# Fitting a nanobody to a Lachnoclostridium NTF2 family protein

The target is a nuclear transport factor 2 (NTF2) family protein from Lachnoclostridium, possibly a single domain of it. The site combines a helical stretch with nearby strands and loops, mixing hydrophobic and charged side chains.

Target sequence: MLHTFIKDYYNTISFDRVEEWKEEALRDFFVRNAILFEYKDGIYHRKTIEEYVSEFTSLIKFHPECFEKGFQEKQVSVKIIENDIGMLVSSEYEKCYRISGKEIKEYGINNMSIVKEEGILKIACLIC

The binder is a 119-residue nanobody, which starts as: QVQLVESGGGLVQPGGSLRLSCAASGFTFNVDFEYWVRQAPGKGPEWLSHMDPKKGSTKYTDSVKGRFTISRDNAKNTLYLQMNSLKPDDTAVYYCVAATSEPGLRFYWGQGTQVTVSS

This is the structural model for those sequences.
């Protein structure tokens, strides 16, 4: 169940063609009040889920030519700690895309706190 | 560190004009794209306009096309949004946003400036 959830997350954020992108599908992985932190330039920056998903939509809307070969966030590894009250996931990923004609490949880690909301798995916190 | 600082917001009557500025500093790498984004109360972010600072090309969403103009002064490293024919529906916090691809895909947001269009 949890391994399938993480696989589905990476499949949802990834697309081969811009027409496949569904902002609401990515948003549905998160609880309404999810907390996101992105590490950049030595600082963790808090984001709302709306800001996070809108950044993807903006790239597709304004730069469809940059994603002619798609956008991929691929699972490299996953470590899960599960107990009675919650689930913690640490997942290494490889991100692949093109922007301004340049191929970009980067590696990162998604740290997720996952909860059940009405029996459905949701991300409550993402640190990446 | 990268910083984006917006200014030029304020209260204006319908039909009026404002010019927003976004001063950028701390970029030690190329900015691939620059944007103006607004967020009205109770709504998600609306990405209004885009500029490729290298090519000077621009794009706009339909809701502002013809009324808003994005421009850049490279000497001052400053992005502008000229807003004309303002409507109450344009009331929002306006942000400038920069996207870079090095060392990876990153978005940098300014603090925002409030624009209020009201009679």

All structures and binding outcomes here come from computation, and none has been measured. Numbering runs sequentially along each chain and follows no antibody scheme. Each step makes substitutions in the parent sequence, the best design so far, and only a predicted improvement is carried forward.

## CDR1 and CDR3 against the helix and strands

Step 1 combines Tyr35Ser and Phe107Ser, and the variant shows reduced predicted binding. In the parent, Tyr35 in the binder's CDR1 loop rests against target Phe62 and hydrogen-bonds to target His63. Phe107, in CDR3, covers target Glu55 and Leu59 while its backbone bonds to target Lys40. Serine is probably too small to replace these rings, although the variant has no reliable pose to confirm that.

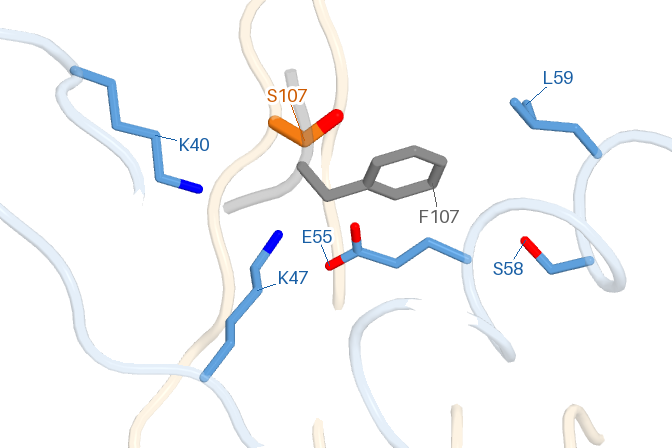
Phe107Ser on the parent's pose, with the old side chain gray, the new one orange and target residues, including Lys40, Glu55 and Leu59, blue. The close-ups each come from a single predicted structure, whose polar contacts are dashed; some don't hold up in repeat predictions, and the text doesn't count them.

In step 2, Tyr35Arg with Leu105Asn likely loses to the parent sequence on predicted binding. The binder's Leu105 normally sits against target Leu59 and Tyr97, with backbone hydrogen bonds to target Tyr97 and Glu106. A polar amide may suit that greasy patch poorly, but the Tyr35 ring is also gone and the new arrangement is uncertain.

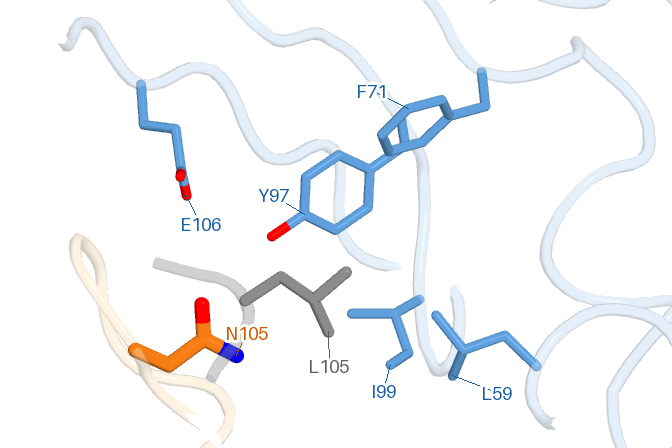
Leu105Asn overlaid on the parent's pose, near target Leu59, Tyr97 and Ile99.

With Asp32Asn and Tyr35Gly in step 3, the binder is expected to bind less tightly. Its Asp32 only grazes target Ile99 and Ser100, so stripping away the Tyr35 side chain seems the likelier cause. The model cannot place this variant with confidence.

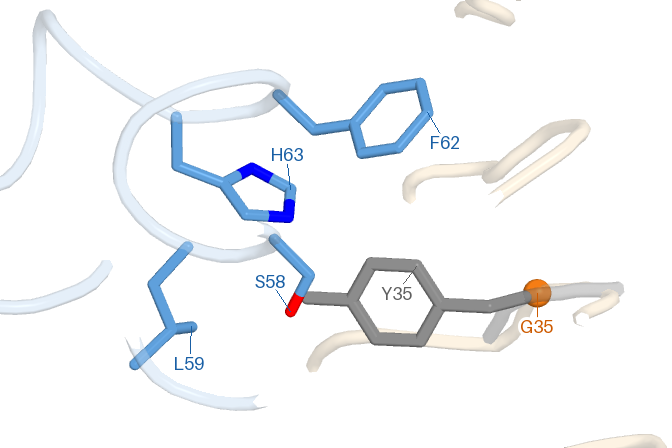
Tyr35Gly on the parent's pose, beside target Phe62 and His63.

Modeling suggests that step 4, Arg106Lys with Phe107Arg, loosens binding. The binder's Arg106 lies against target Lys40, and lysine keeps its charge. Arginine at 107 adds another positive charge nearby and removes the ring from target Leu59. Either effect could hurt, but no dependable pose emerges.

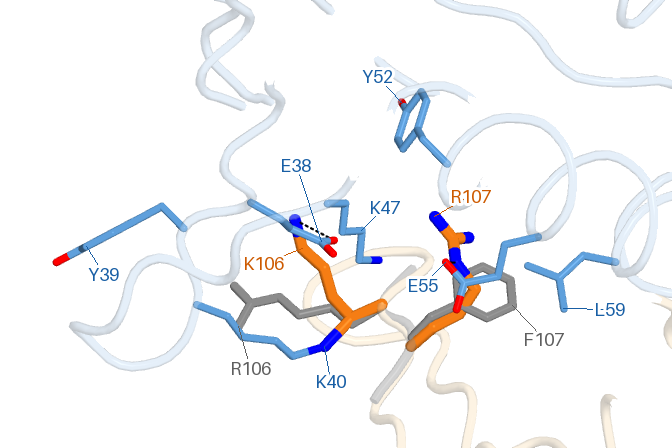
Phe107Arg and Arg106Lys near target Glu38, Lys40, Glu55 and Leu59.

The Tyr35Arg and Phe107Pro variant of step 5 shows weaker computed binding. Its contacts are unresolved, but both rings facing the target helix are gone. Proline also constrains the backbone just where the parent bonds to target Lys40.

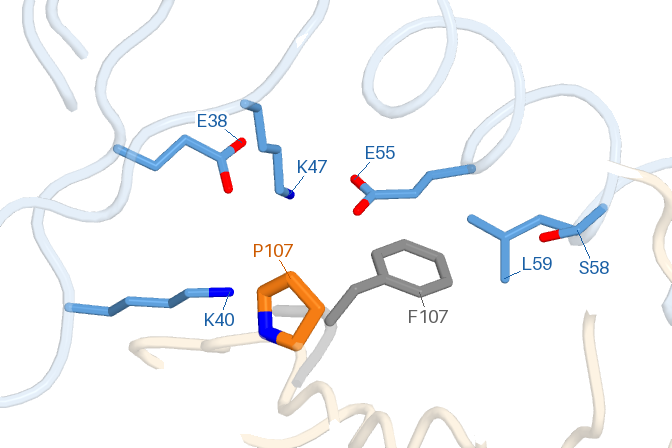
Phe107Pro laid onto the parent's pose, with target Glu38, Lys40, Glu55 and Leu59.

Step 6, Leu105Phe alone, is predicted to lose to the parent sequence. Hydrophobicity by itself is apparently not enough beside target Leu59 and Tyr97. A flat ring may fit worse than branched leucine in these particular surroundings, though without a trustworthy pose that remains a guess.

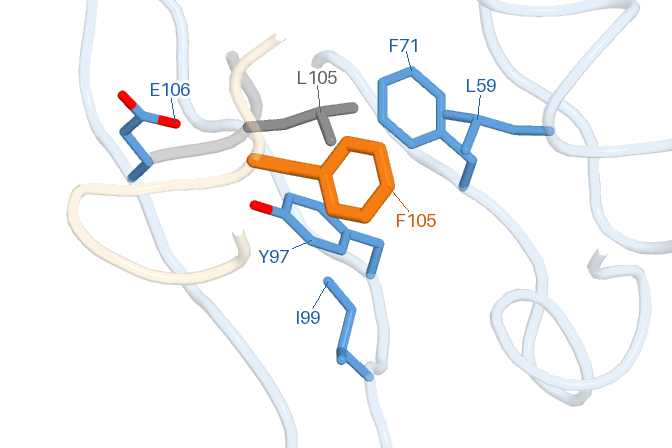
Leu105Phe among target Leu59, Phe71, Tyr97 and Ile99.

With Phe107Gln and Tyr108Thr in step 7, binding is expected to be weaker. The binder's Tyr108 leans on target Lys40, so this pair trades neighboring interface rings for smaller polar groups. Lost packing is a plausible cost, although the variant's placement is unclear.

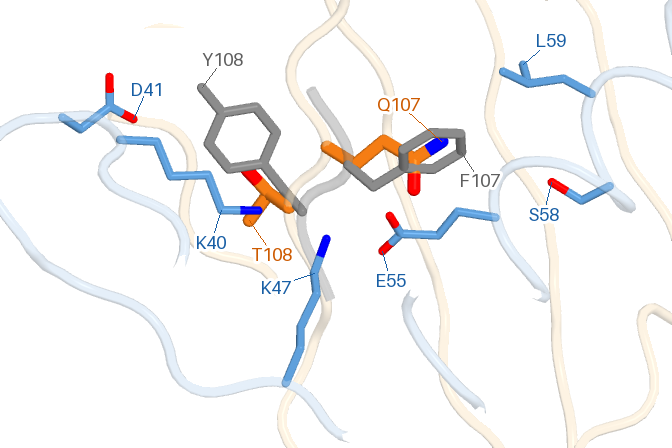
Phe107Gln and Tyr108Thr on the parent's pose, near target Lys40, Asp41, Glu55 and Leu59.

For step 8, the model suggests that Gly104Asp with Phe107Pro loosens binding. The binder's Gly104 only brushes target Tyr97 and Glu106. Aspartate might repel that glutamate, and both substitutions restrict the CDR3 backbone, but there is no firm structure to check.

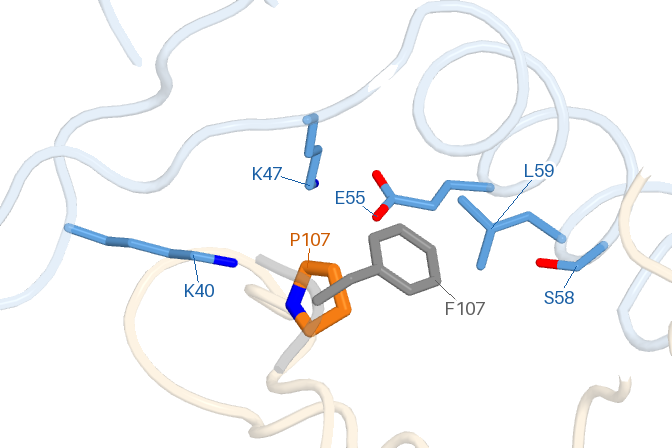
Phe107Pro superimposed on the parent's pose, beside target Lys40, Glu55 and Leu59.

Step 9 makes only Tyr108Ile, and the variant shows reduced predicted binding. How it would dock is uncertain. The broad tyrosine ring, perhaps helped by its hydroxyl, appears to suit the long side chain of target Lys40 better than isoleucine does.

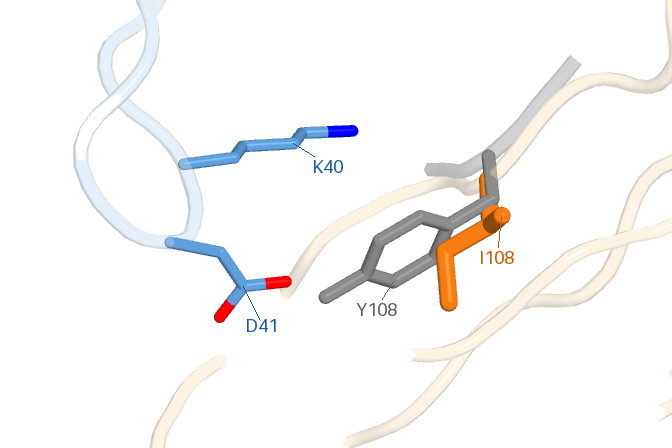
Tyr108Ile next to target Lys40 and Asp41.

In step 10, Phe33Ile with Tyr108Phe likely loses on computed binding. The binder's Phe33 spans target His63 and Ile99, which isoleucine may be too short to do, while position 108 keeps its ring but sheds the hydroxyl. The effects cannot be separated, and the pose is again unreliable.

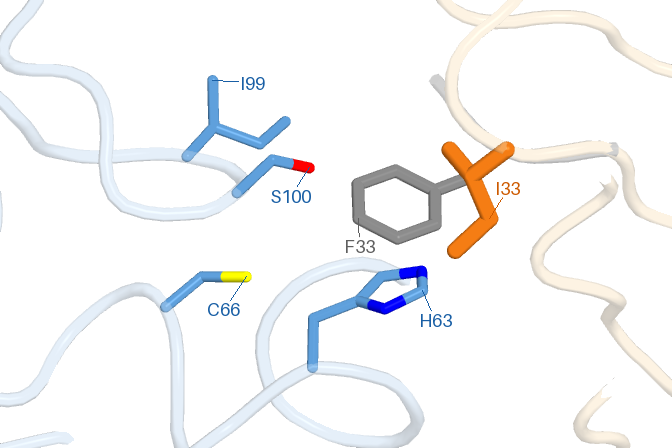
Phe33Ile on the parent's pose, near target His63, Cys66 and Ile99.

## Around target Leu59, His63 and Ile99

With Pro103Thr in step 11, the binder is expected to bind about as tightly as before. Its Pro103 skims target Glu106, and threonine makes no lasting contact. Elsewhere, binder Arg106 gains a salt bridge to target Glu38, binder Glu102 loses one to target Lys102, and the Leu105 backbone releases target Tyr97. These shifts may offset each other, and the starting design remains the parent.

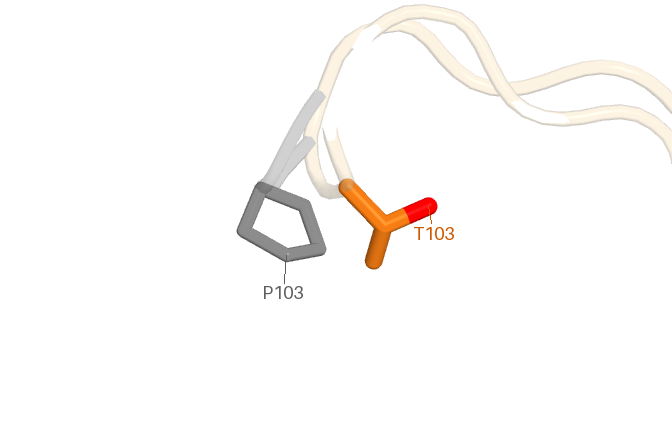
Pro103Thr, with no target residue close enough to draw.

The modeled complex suggests that step 12, Phe33Thr with Leu105Trp, leaves binding about the same. Binder Thr33 now hardly reaches target His63, while Trp105 lies against both that histidine and target Leu59. The large indole may be compensating for the smaller residue at 33. Hydrogen bonds from binder Tyr35 to target His63 and from binder Lys59 to the target Phe62 backbone disappear, and neither substitution is kept.

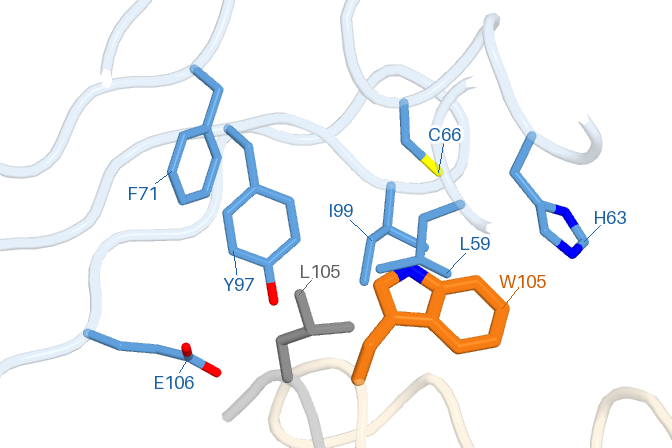
Leu105Trp among target Leu59, His63, Cys66 and Tyr97.

The Phe33Tyr and Ser101Asn variant of step 13 shows improved predicted binding. The ring at 33 stays on target His63 and exchanges target Ile99 for Leu59. Asn101, in CDR3, holds on to target Ile99 but drops serine's contact with target Ile104. These contacts do not clearly explain the gain or say which substitution supplies it. Both enter the parent sequence.

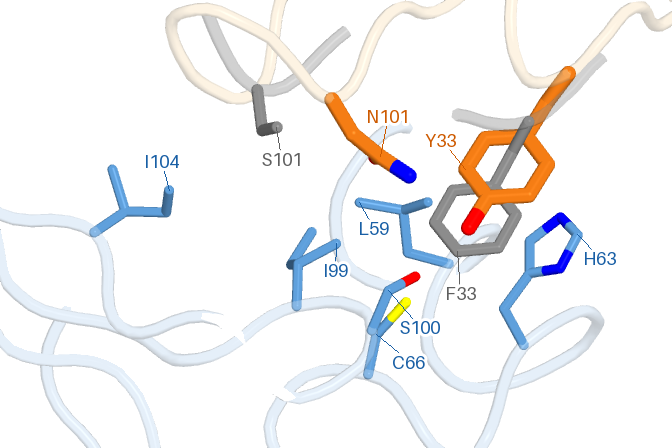
Phe33Tyr and Ser101Asn near target Leu59, His63, Ile99 and Ile104.

Against this new parent, step 14's Ala99Leu with Arg106Ser likely wins on predicted binding. The binder's Ala99 has no stable contact, whereas the longer leucine reaches target Leu59, which binder Tyr33 and Leu105 cease to touch. Binder position 106 trades its current salt bridge with target Glu106 for a hydrogen bond to target Lys40, and Tyr108 picks up target His45. Either the new packing or the new bond could be responsible, and both substitutions are kept.

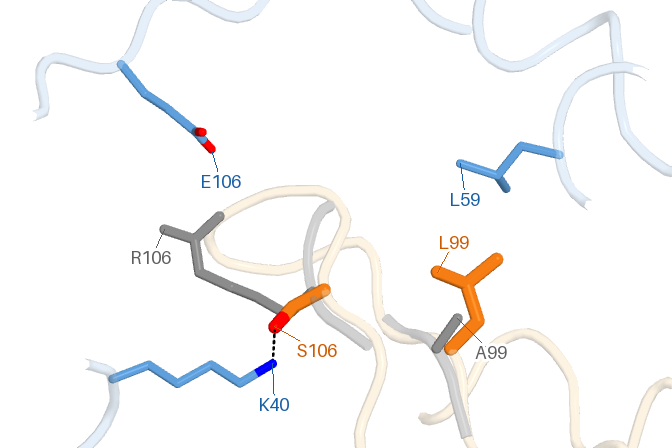
Arg106Ser and Ala99Leu with target Lys40, Leu59 and Glu106.

With Asn101Met alone in step 15, the binder is expected to bind far more tightly. By now its Asn101 only grazes target Ile99. Methionine settles against target His63, Cys66 and Ile99, and binder Leu105 regains target Leu59. A long, flexible, nonpolar side chain probably fills this space better than a short polar one. The gain comes despite lost hydrogen bonds to target Glu106 and Asp41, and Met101 joins the parent sequence.

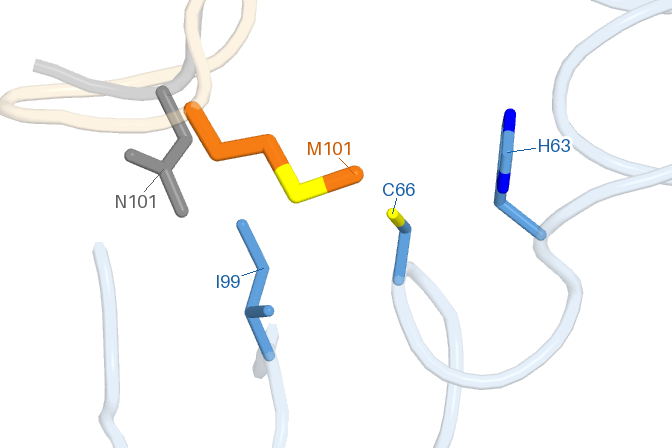
Asn101Met beside target His63, Cys66 and Ile99.

## The helix-facing aromatics and the interface edge

Modeling suggests that step 16, Tyr35Ile with Phe107Tyr, loosens binding greatly. Isoleucine cannot reproduce the binder's side-chain hydrogen bond to target His63, and an added hydroxyl at 107 may fit badly near target Glu55 and Leu59. The variant has no convincing pose, so the blame stays unassigned.

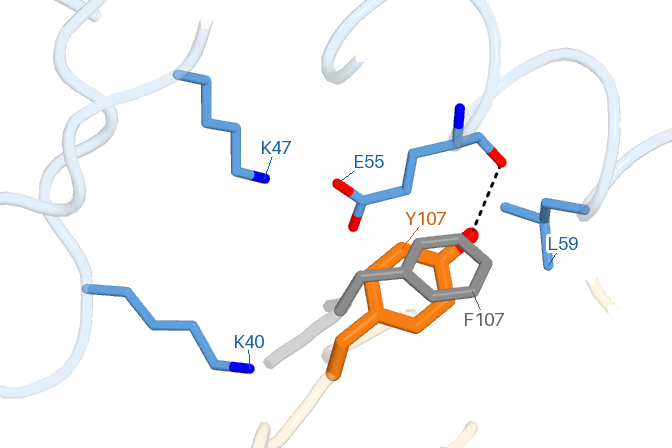
Phe107Tyr near target Lys40, Lys47, Glu55 and Leu59.

The Val31Ile and Ser57Thr variant of step 17 shows essentially unchanged predicted binding. Neither binder position, in CDR1 and CDR2 respectively, steadily touches the target before or after, which probably explains why these mild changes matter little. They are not kept.

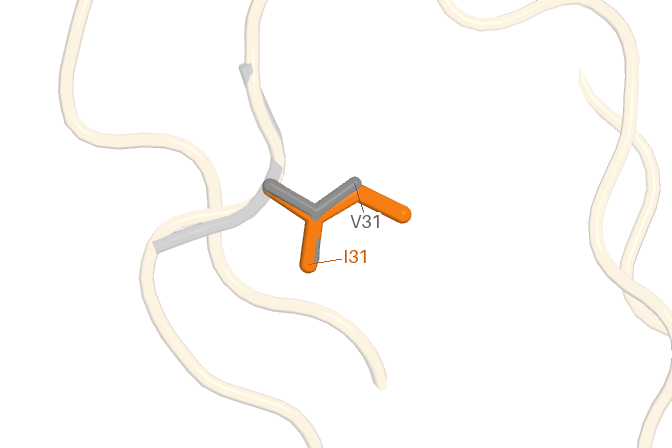
Val31Ile, with no target residue within drawing range.

In step 18, Tyr35Leu with His50Tyr is predicted to lose to the parent sequence by a wide margin. Binder Leu35 gives up the hydrogen bond to target His63 and merely brushes target Ser58. In CDR2, Tyr50 keeps histidine's contact with target Phe62 and adds target His63, while binder Tyr108 regains its bond to target Asp41. Those additions may fail to make up for Tyr35, though Tyr50 could carry its own cost.

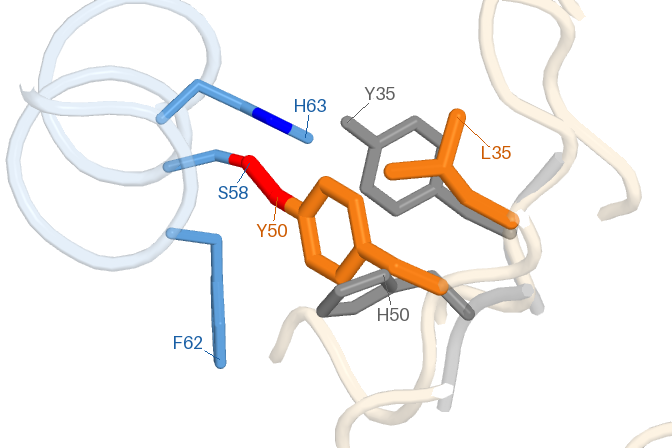
His50Tyr and Tyr35Leu beside target Ser58, Phe62 and His63.

## The whole interface

The best design is the one from step 15, carrying Phe33Tyr, Ala99Leu, Ser101Met (by way of asparagine) and Arg106Ser. It is predicted to bind far better than the start, with a confidently modeled interface.

Final sequence: QVQLVESGGGLVQPGGSLRLSCAASGFTFNVDYEYWVRQAPGKGPEWLSHMDPKKGSTKYTDSVKGRFTISRDNAKNTLYLQMNSLKPDDTAVYYCVALTMEPGLSFYWGQGTQVTVSS

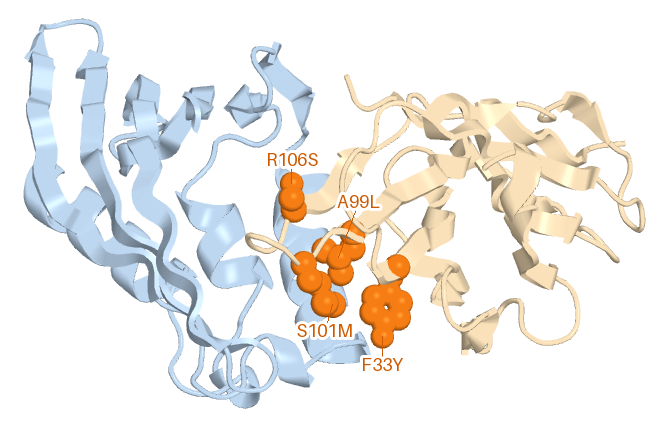
The final complex, with the target pale blue, the binder pale orange and side chains that differ from the start as orange spheres.

The predictions favor a binder whose CDR3 covers target Leu59, Cys66, Tyr97 and Ile99 with aliphatic side chains. Methionine at binder position 101 has the clearest support, and leucine beats phenylalanine at 105. Leu99 and the small, polar Ser106 help as a pair, and tyrosine at 33 keeps a ring on target His63.

They also favor keeping binder Tyr35 for its bond to target His63, Phe107 over target Glu55 and Leu59, and Tyr108 on target Lys40. Every variant that replaces one of these fares worse, although only position 108 is tested alone. The binder's framework residues Pro45, Trp47 and Trp109 line the target helix but are never varied. The changes to avoid, by these predictions, are shrinking or charging the aromatic positions 35 and 107, putting proline at 107, and assuming that a similar-looking side chain is safe in the heart of the interface.